# Reading mutations in a minibinder for 5-carboxymethyl-2-hydroxymuconate Delta-isomerase

The target is 5-carboxymethyl-2-hydroxymuconate Delta-isomerase from Alphaproteobacteria.

Target sequence: MPHVVIEYFTEDPLDRTAVLQTALDTAAGSGVMNRADIKVRLVPSEAILMGDGRSSFLHVTISMLTGRTDEAKLAVAQAMTGALRDLCPQIGAISTDIRDMNPACYKKSLAE

Starting binder sequence: SNHMTKPEIKAAIQEMIDVLILMRAGNPDDPEAQARLNEAKGKLYSVQDNMDDEEEASRKANKLQKIFDKLDEKYGKAAEAYAAAMAQQ

Predicted complex (target, then binder):
């Protein structure tokens, strides 16, 4: 149910498996979401133009149901950005945003 | 079918109790203990997040939070008493 979407662009090597695993582990270690519910994916950008002239980025959007405080959400964003910075020193800009999903309008279905 | 069974909920709560006891008896900042506590807390959000009835989910979440608060207060006071006793040696 928490969705972790990692949009990125880089011309340098990127260990995609390590990025996915690091993001999963960081989110699961946050204390505000269950590892079994977390869905992580990478989404490559075809091209970029950044206003400060950087040539690479990685942006994480974590969507989760309401019920966490802003303080807890900020802690997740700080941990995620820090962990991915440590893993990916070559990426010019790294950022994380936390978004609430409305529980009245969210459904999931899991195959058996 | 359901996302967490009653035994799984009880196990997650018991894990929190076990870790809180270890942290208060030893190093509360131990990274492994913090990771275990956070993992268990995260599982309890699955109870709230996966209930079909919003009012029932809210009641369950409130009940679980009250249990956590009571455990934290209970073991925090015991840890303070132990530390005070050790300081008098």
């Amino acid at each position: 149910m928490p969705h972790v979407v990692i949009e990125y662009f880089t011309e340098d090597p990127l260990d995609r498996t390590a990025v996915l695993q690091t993001a999963l582990d960081t989110a699961a270690g946050s204390g505000v979401m269950n590892r079994a519910d977390i869905k992580v994916r990478l989404v490559p950008s075809e091209a970029i133009l950044m206003g400060d002239g950087r040539s690479s980025f990685l942006h994480v959007t974590i969507s989760m149901l309401t019920g966490r405080t802003d303080e807890a959400k900020l802690a997740v964003a700080q941990a995620m950005t820090g962990a991915l910075r440590d893993l990916c020193p070559q990426i010019g800009a790294i950022s994380t945003d936390i978004r609430d999903m409305n529980p009245a309008c969210y459904k999931k279905s899991l195959a058996e | 079918s359901n996302h967490m069974t009653k035994p799984e909920i009880k196990a997650a709560i018991q894990e929190m109790i076990d870790v809180l006891i270890l942290m208060r008896a030893g190093n509360p900042d131990d990274p492994e203990a913090q990771a275990r506590l956070n993992e268990a807390k995260g599982k309890l959000y699955s109870v709230q997040d996966n209930m079909d009835d919003e009012e029932e989910a809210s009641r369950k979440a409130n009940k679980l939070q009250k249990i956590f608060d009571k455990l934290d207060e209970k073991y925090g006071k015991a840890a303070e008493a132990y530390a005070a006793a050790m300081a008098q040696q």

All structures and binding changes here come from a computational model that assesses predicted interfaces, and none is measured.

## Design 1: Tyr45 to Lys

Problem: Tyr45, on the binder's second helix, rests against the target's Gly31, Val32 and Arg68. How does lysine compare with this starting reference?

Solution: Predicted affinity falls, and the model finds no reliable placement for the binder. Lysine probably covers this patch less well than a ring, and it brings positive charge near the target's Arg68.

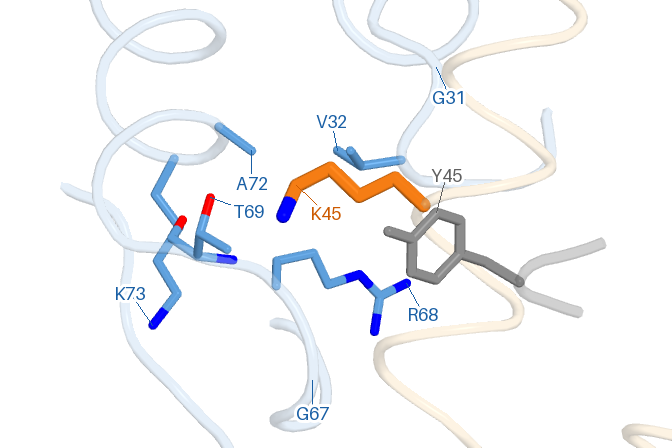
Tyr45 to Lys overlaid on the reference pose near target Gly31, Val32 and Arg68, with the old side chain gray, the new one orange and target residues blue. In every panel, a dashed line is a polar contact in that particular model; a bond that most other predictions lack is treated as absent in the text.

## Design 2: Tyr45 to Trp, Ala61 to Phe

Problem: The same tyrosine becomes tryptophan, while the binder's Ala61, on the third helix with no stable target contact, becomes phenylalanine. What do two bigger side chains do?

Solution: The pair is predicted to strengthen binding, and this design becomes the reference. Trp45 lies against the target's Val32, Gly67 and Arg68, while Phe61 grazes Gly67. Broader aromatic coverage may help, though neither mutation can be credited alone.

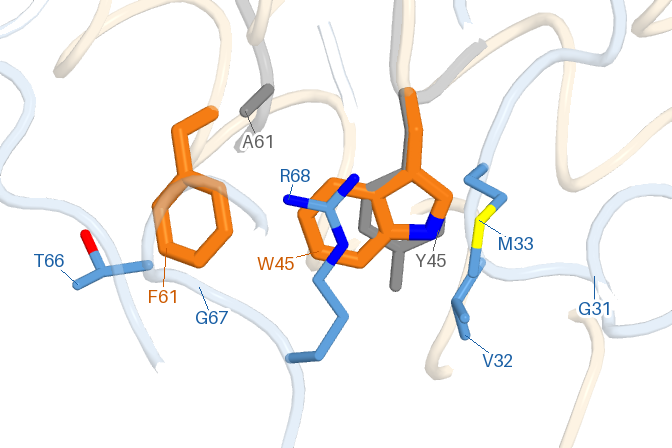
Tyr45 to Trp and Ala61 to Phe with target Val32, Gly67 and Arg68.

## Design 3: Ile21 to Glu

Problem: Ile21, on the binder's first helix, makes no lasting contact with the target. Does a negative charge here matter?

Solution: Predicted affinity holds about level, so the reference stays. Glutamate does not engage the target either, which likely explains the indifference.

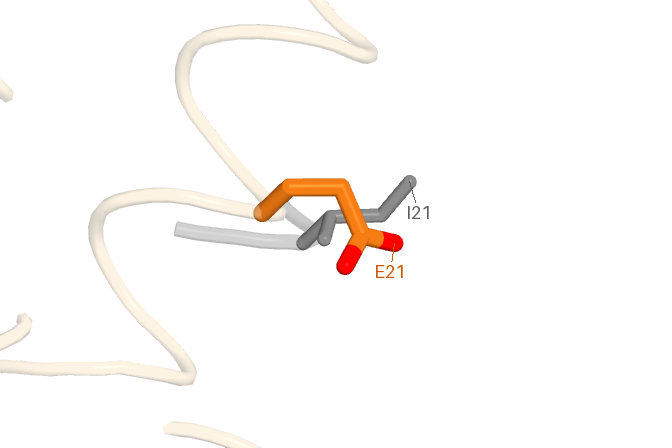
Ile21 to Glu, with no target residue near enough to show.

## Design 4: Arg36 to Phe

Problem: Arg36 sits on the binder's second helix without a steady target partner. What follows from trading its charge for a ring?

Solution: Predicted affinity rises sharply, making this the new reference. Yet Phe36 has no steady partner either. The binder even loses Asn38's packing on target Ser30, Glu39's salt bridge to target Arg35, and Gly42's backbone hydrogen bond to target Asn34. The contacts do not explain the gain.

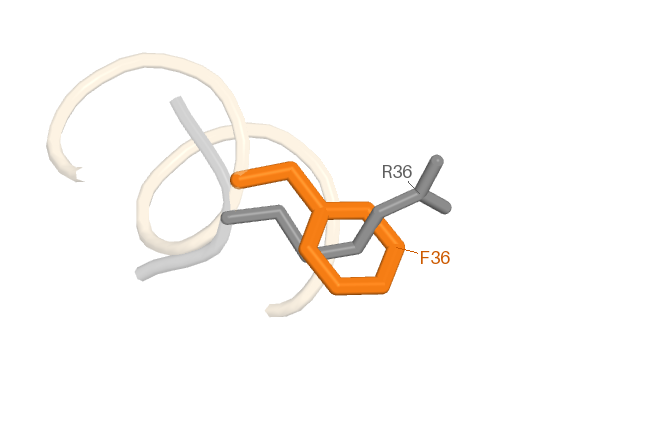
Arg36 to Phe, with no target residue in drawing range.

## Design 5: Ser46 to Arg

Problem: Ser46, on the binder's second helix, nestles against the target's Asn34 and hydrogen-bonds to its Asp37. How does arginine fare beside that acid?

Solution: It is predicted to weaken binding greatly, and no dependable binding mode emerges. Although the charges are complementary, arginine is probably too long for the space serine occupies.

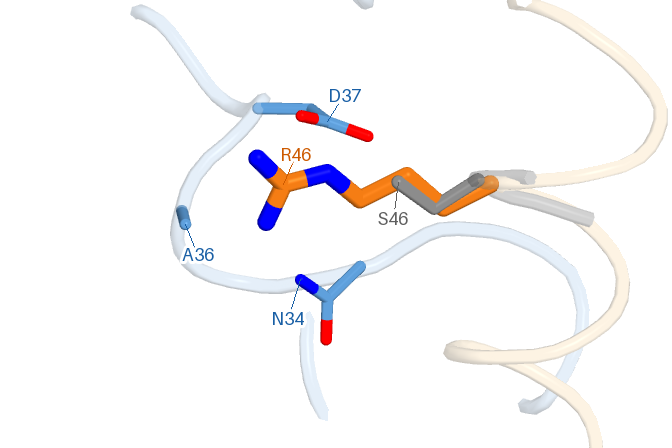
Ser46 to Arg overlaid on the reference pose near target Asn34 and Asp37.

## Design 6: Lys41 to Met

Problem: Lys41, on the binder's second helix, leans on the target's Gly31. What happens with an uncharged chain of similar reach?

Solution: The mutation is predicted to boost binding and joins the reference. Met41 still leans on Gly31, and the binder's Asn38 gains packing against target Gly29 and Ser30. A flexible, nonpolar chain may settle onto the exposed glycine backbone more easily than a charged one.

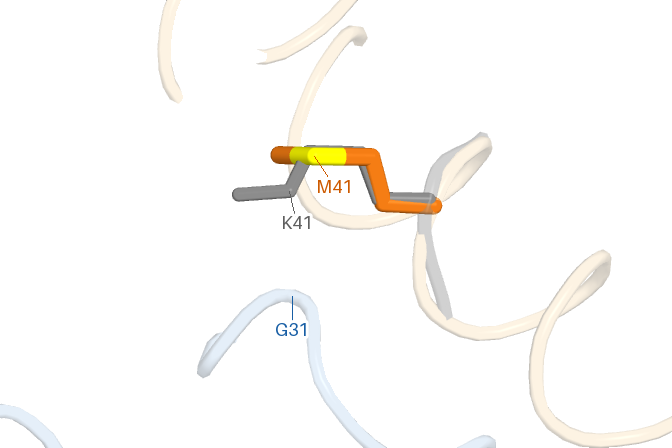
Lys41 to Met beside target Gly31.

## Design 7: Lys43 to Gln, Gln65 to Arg

Problem: The binder's Lys43, on the second helix, only brushes target Asn34, and its Gln65, on the third, has no regular target contact. Does relocating a positive charge between them register?

Solution: Predicted binding is essentially unchanged, and the reference is kept. Gln43 brushes Asn34 as before, while Arg65 finds no partner. Both positions seem peripheral.

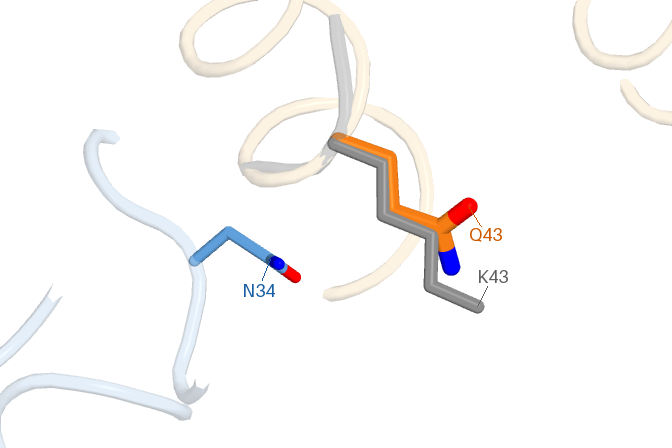
Lys43 to Gln beside target Asn34.

## Design 8: Ser46 to Asn, Asn50 to Gln

Problem: The binder's Ser46 meets target Asn34 and Asp37, and its Asn50, in the loop after the second helix, hydrogen-bonds to target Lys108. What if both grow but stay polar?

Solution: Predicted affinity falls steeply, leaving the binder's position uncertain. Hydrogen bonds depend on distance and angle, so extra length could spoil either site.

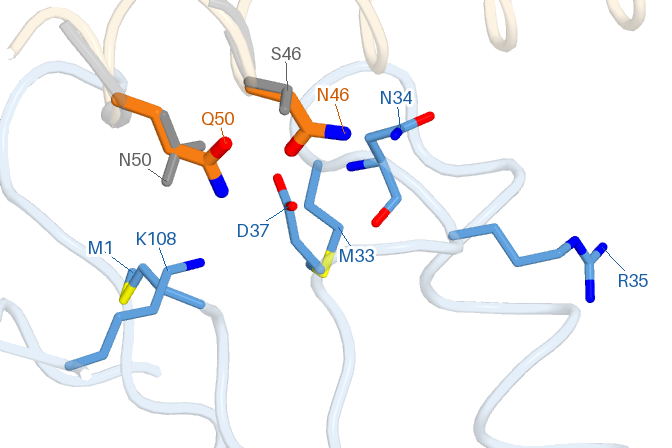
Ser46 to Asn and Asn50 to Gln overlaid on the reference pose near target Asn34, Asp37 and Lys108.

## Design 9: Asn38 to Asp, Asn50 to Phe

Problem: Asn38, on the binder's second helix, packs along target Gly29, Ser30 and Gly31 and hydrogen-bonds to the Gly29 backbone. The binder's Asn50 bonds to target Lys108. How do an acid and a ring compare?

Solution: Together they are predicted to diminish binding severely. Asp38 retains the packing and Phe50 lies against target Met1 and Lys108, but both hydrogen bonds vanish. Charged aspartate cannot donate to a backbone carbonyl and phenylalanine has no polar group, so either loss may be responsible.

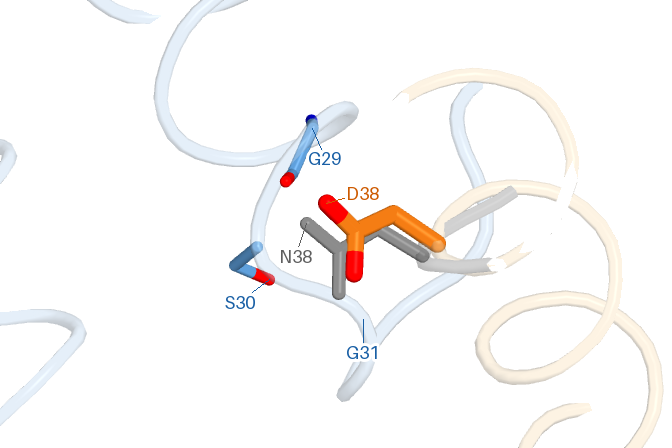
Asn38 to Asp beside target Gly29, Ser30 and Gly31.

## Design 10: Asp52 to Asn

Problem: Asp52, in a binder loop, just reaches the target's Lys107. What does removing its charge do?

Solution: Predicted affinity hardly moves, and the mutation is not retained. Asn52 has no persistent target contact, suggesting that the original touch contributes little.

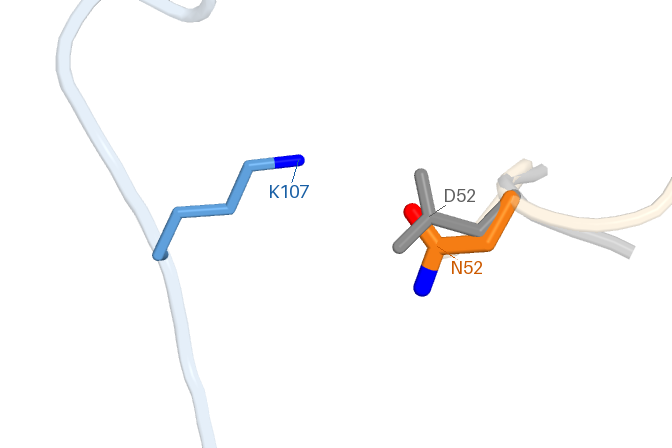
Asp52 to Asn near target Lys107.

## Design 11: Gly42 to Lys, Trp45 to Glu

Problem: Gly42, on the binder's second helix, skims target Gly31, Val32, Met33 and Asn34. The binder's Trp45 covers target Val32, Gly67 and Arg68. How does this surface respond to two charged residues?

Solution: Predicted affinity falls dramatically, with no trustworthy docking. Lysine may crowd the target's loop, while glutamate gives up the ring's packing. Their shares cannot be separated.

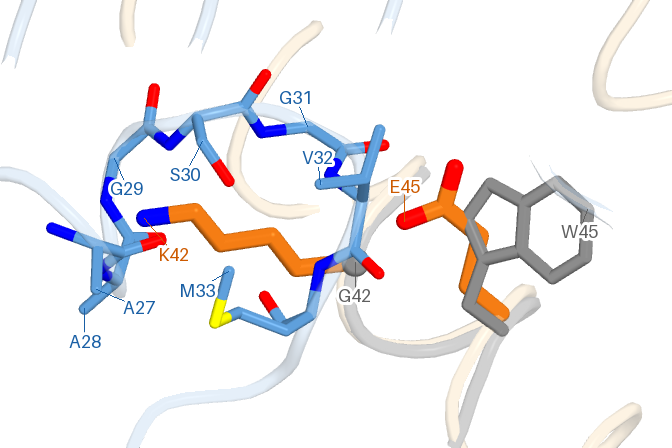
Gly42 to Lys and Trp45 to Glu overlaid on the reference pose near target Gly31, Val32 and Met33.

## Design 12: Lys43 to Asn, Trp45 to Asp

Problem: The binder's Lys43 lightly touches target Asn34, and its Trp45 spreads over target Val32, Gly67 and Arg68. What do a short amide and a short acid offer?

Solution: This design is predicted to weaken binding drastically, and the model cannot settle on a complex. Since position 43 tolerates glutamine in Design 7, losing tryptophan is the likelier cause, even with target Arg68 available to attract an acid.

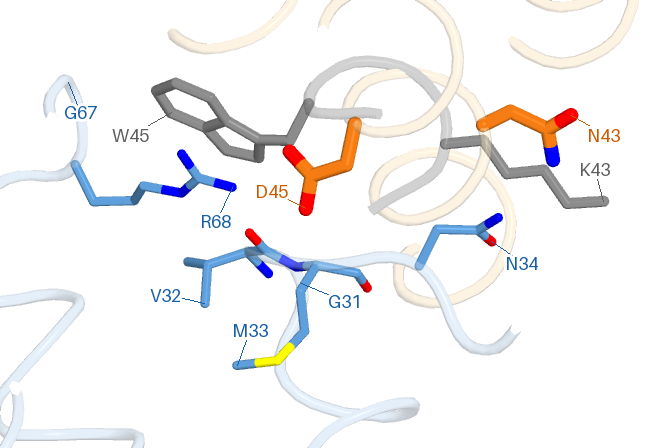
Lys43 to Asn and Trp45 to Asp overlaid on the reference pose near target Val32, Asn34 and Arg68.

## Design 13: Lys43 to Gln, Asn50 to Pro

Problem: The binder's Lys43 grazes target Asn34, and its Asn50 hydrogen-bonds to target Lys108. What comes of glutamine in the helix and proline in the loop?

Solution: A large fall in predicted affinity follows. Gln43 still grazes Asn34, Pro50 packs against target Leu65 and Pro103, and the binder's Glu39 regains its salt bridge to target Arg35. Given Design 7, proline is the main suspect, since it drops the Lys108 bond and restricts the backbone.

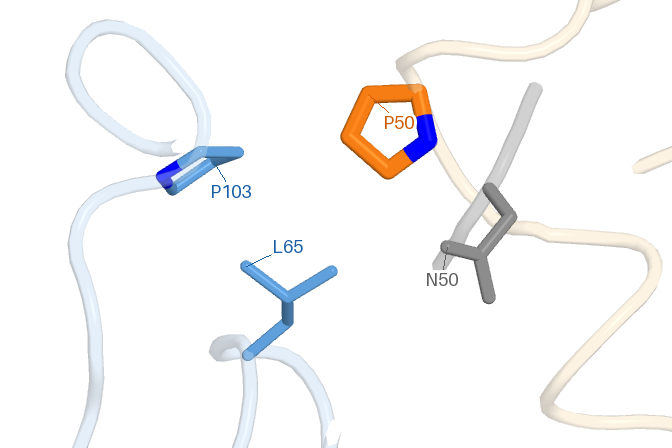
Asn50 to Pro near target Leu65 and Pro103, with the reference binder overlaid on the new pose.

## Design 14: Ser46 to Thr, Asn50 to Asp

Problem: The binder's Ser46 packs against target Asn34 and bonds to Asp37, while its Asn50 bonds to target Lys108. How do close chemical relatives perform?

Solution: They are predicted to diminish binding. Thr46 hydrogen-bonds to both Asn34 and Asp37 and shifts its packing to Asp37, but Asp50 makes only faint contact with Lys108 despite the opposite charge. That lost bond may be the cost, though threonine's extra methyl could also matter.

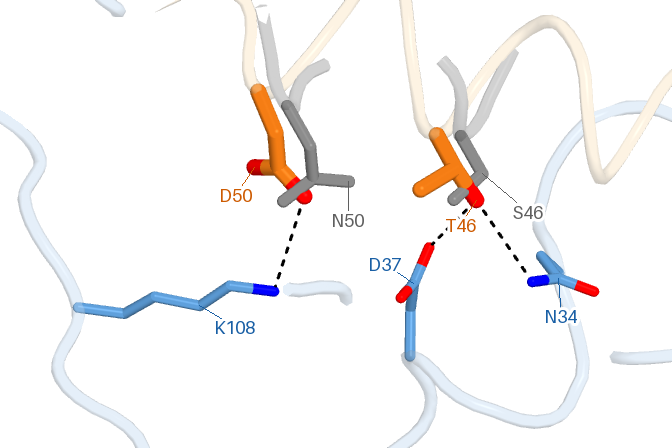
Ser46 to Thr and Asn50 to Asp with target Asn34, Asp37 and Lys108.

## Design 15: Met41 to His

Problem: The binder's Met41 rests on the target's Gly31. What changes with a polar ring?

Solution: Predicted affinity falls heavily, even though His41 keeps the packing and adds a hydrogen bond to Gly31's backbone. The binder's Asn38 loses its packing against target Ser30, so the stiffer ring may disturb the local fit.

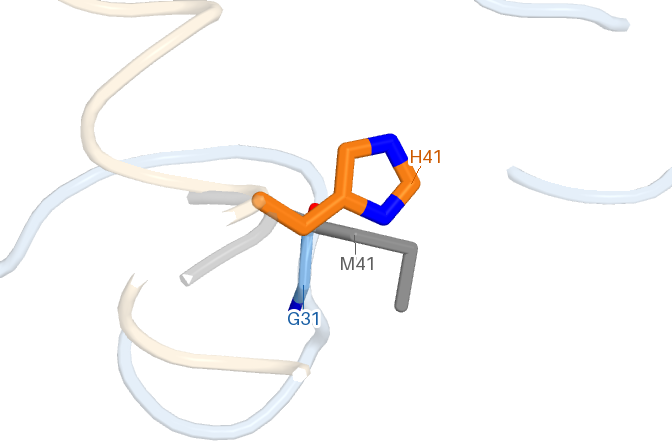
Met41 to His beside target Gly31.

## Design 16: Gly42 to Glu

Problem: The binder's Gly42 lightly contacts the target's loop from Gly31 to Asn34. What does glutamate do here on its own?

Solution: The mutation is predicted to weaken binding profoundly, and no convincing complex forms. Glycine's lack of a side chain probably lets the helix approach the loop closely, leaving no room for glutamate.

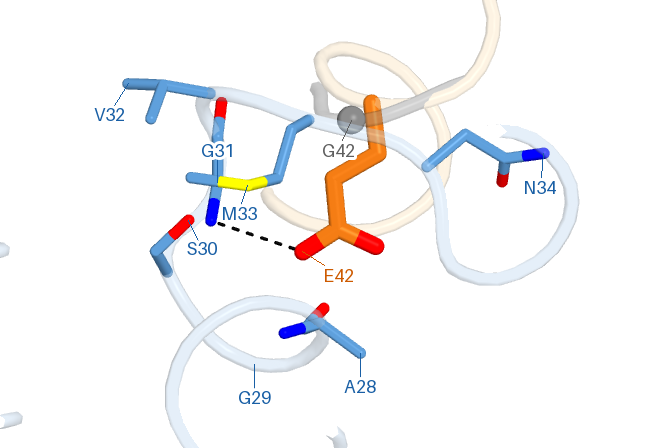
Gly42 to Glu beside target Gly31, Val32, Met33 and Asn34.

## Design 17: Arg24 to Tyr

Problem: Arg24, on the binder's first helix, makes glancing contact with target Ser30. Does swapping it for tyrosine matter?

Solution: Predicted affinity falls. Tyr24 has no consistent target contact, and the binder's Asn38 stops packing against target Gly29. Arginine may help support this edge of the interface.

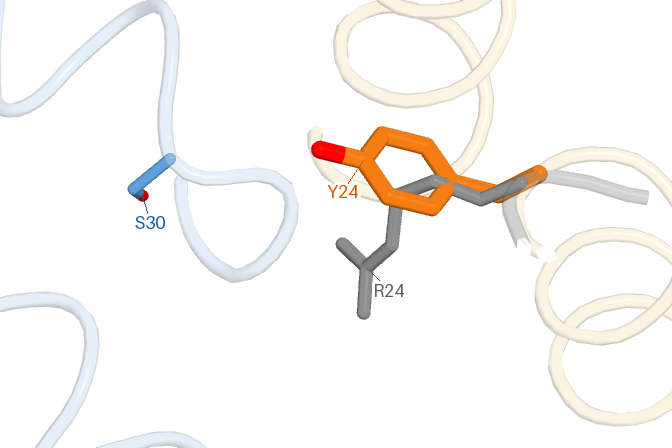
Arg24 to Tyr near target Ser30.

## Design 18: Gly42 to Ile, Asn50 to Trp

Problem: The binder's Gly42 skims target Gly31 through Asn34, and its Asn50 bonds to target Lys108. How do bulky hydrophobic residues fare at both sites?

Solution: They are predicted to diminish binding greatly, with the binder's orientation unresolved. Isoleucine plausibly meets the same crowding as lysine and glutamate at position 42, though Trp50 may contribute too.

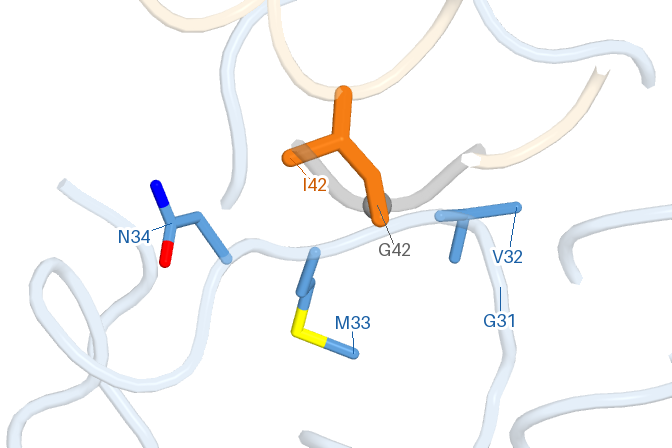
Gly42 to Ile beside target Gly31, Val32, Met33 and Asn34.

## What this target wants from a binder

Design 6 is the best overall, carrying Arg36 to Phe, Lys41 to Met, Tyr45 to Trp and Ala61 to Phe. Its predicted affinity is far above the starting binder's, and its interface is modelled with confidence.

Final sequence: SNHMTKPEIKAAIQEMIDVLILMRAGNPDDPEAQAFLNEAMGKLWSVQDNMDDEEEASRKFNKLQKIFDKLDEKYGKAAEAYAAAMAQQ

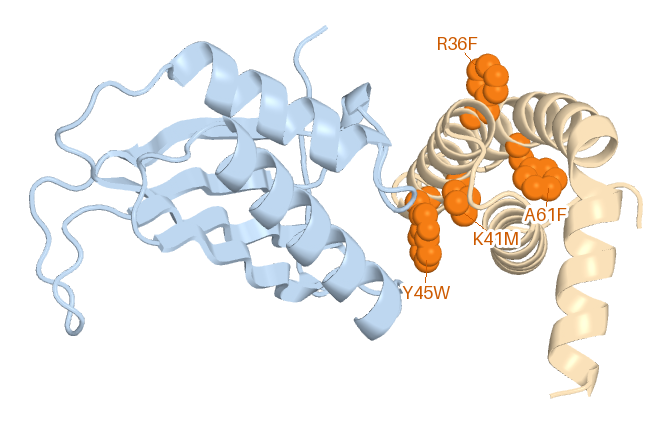
The final complex, with the target pale blue, the binder pale orange and side chains that differ from the start as orange spheres.

The binder's second helix and following loop carry the interface. The predictions favor an amide at Asn38 for the target's Gly29 backbone, a flexible nonpolar Met41 over target Gly31, and an aromatic Trp45 across target Val32, Gly67 and Arg68. They also favor a small Ser46 for target Asp37 and Asn50 for target Lys108, although binder positions 38 and 50 change only alongside other mutations. The binder's Asp49, never mutated, packs against target Leu65 and forms a salt bridge with target Arg68.

At the margins, the predictions favor keeping the binder's Arg24 and its Phe36, whose large benefit remains unexplained. They argue against sizeable side chains at binder position 42, charge at 45, bulk at 46 and histidine at 41. On this surface, close fit appears to count for more than an added hydrogen bond or a nearby opposite charge.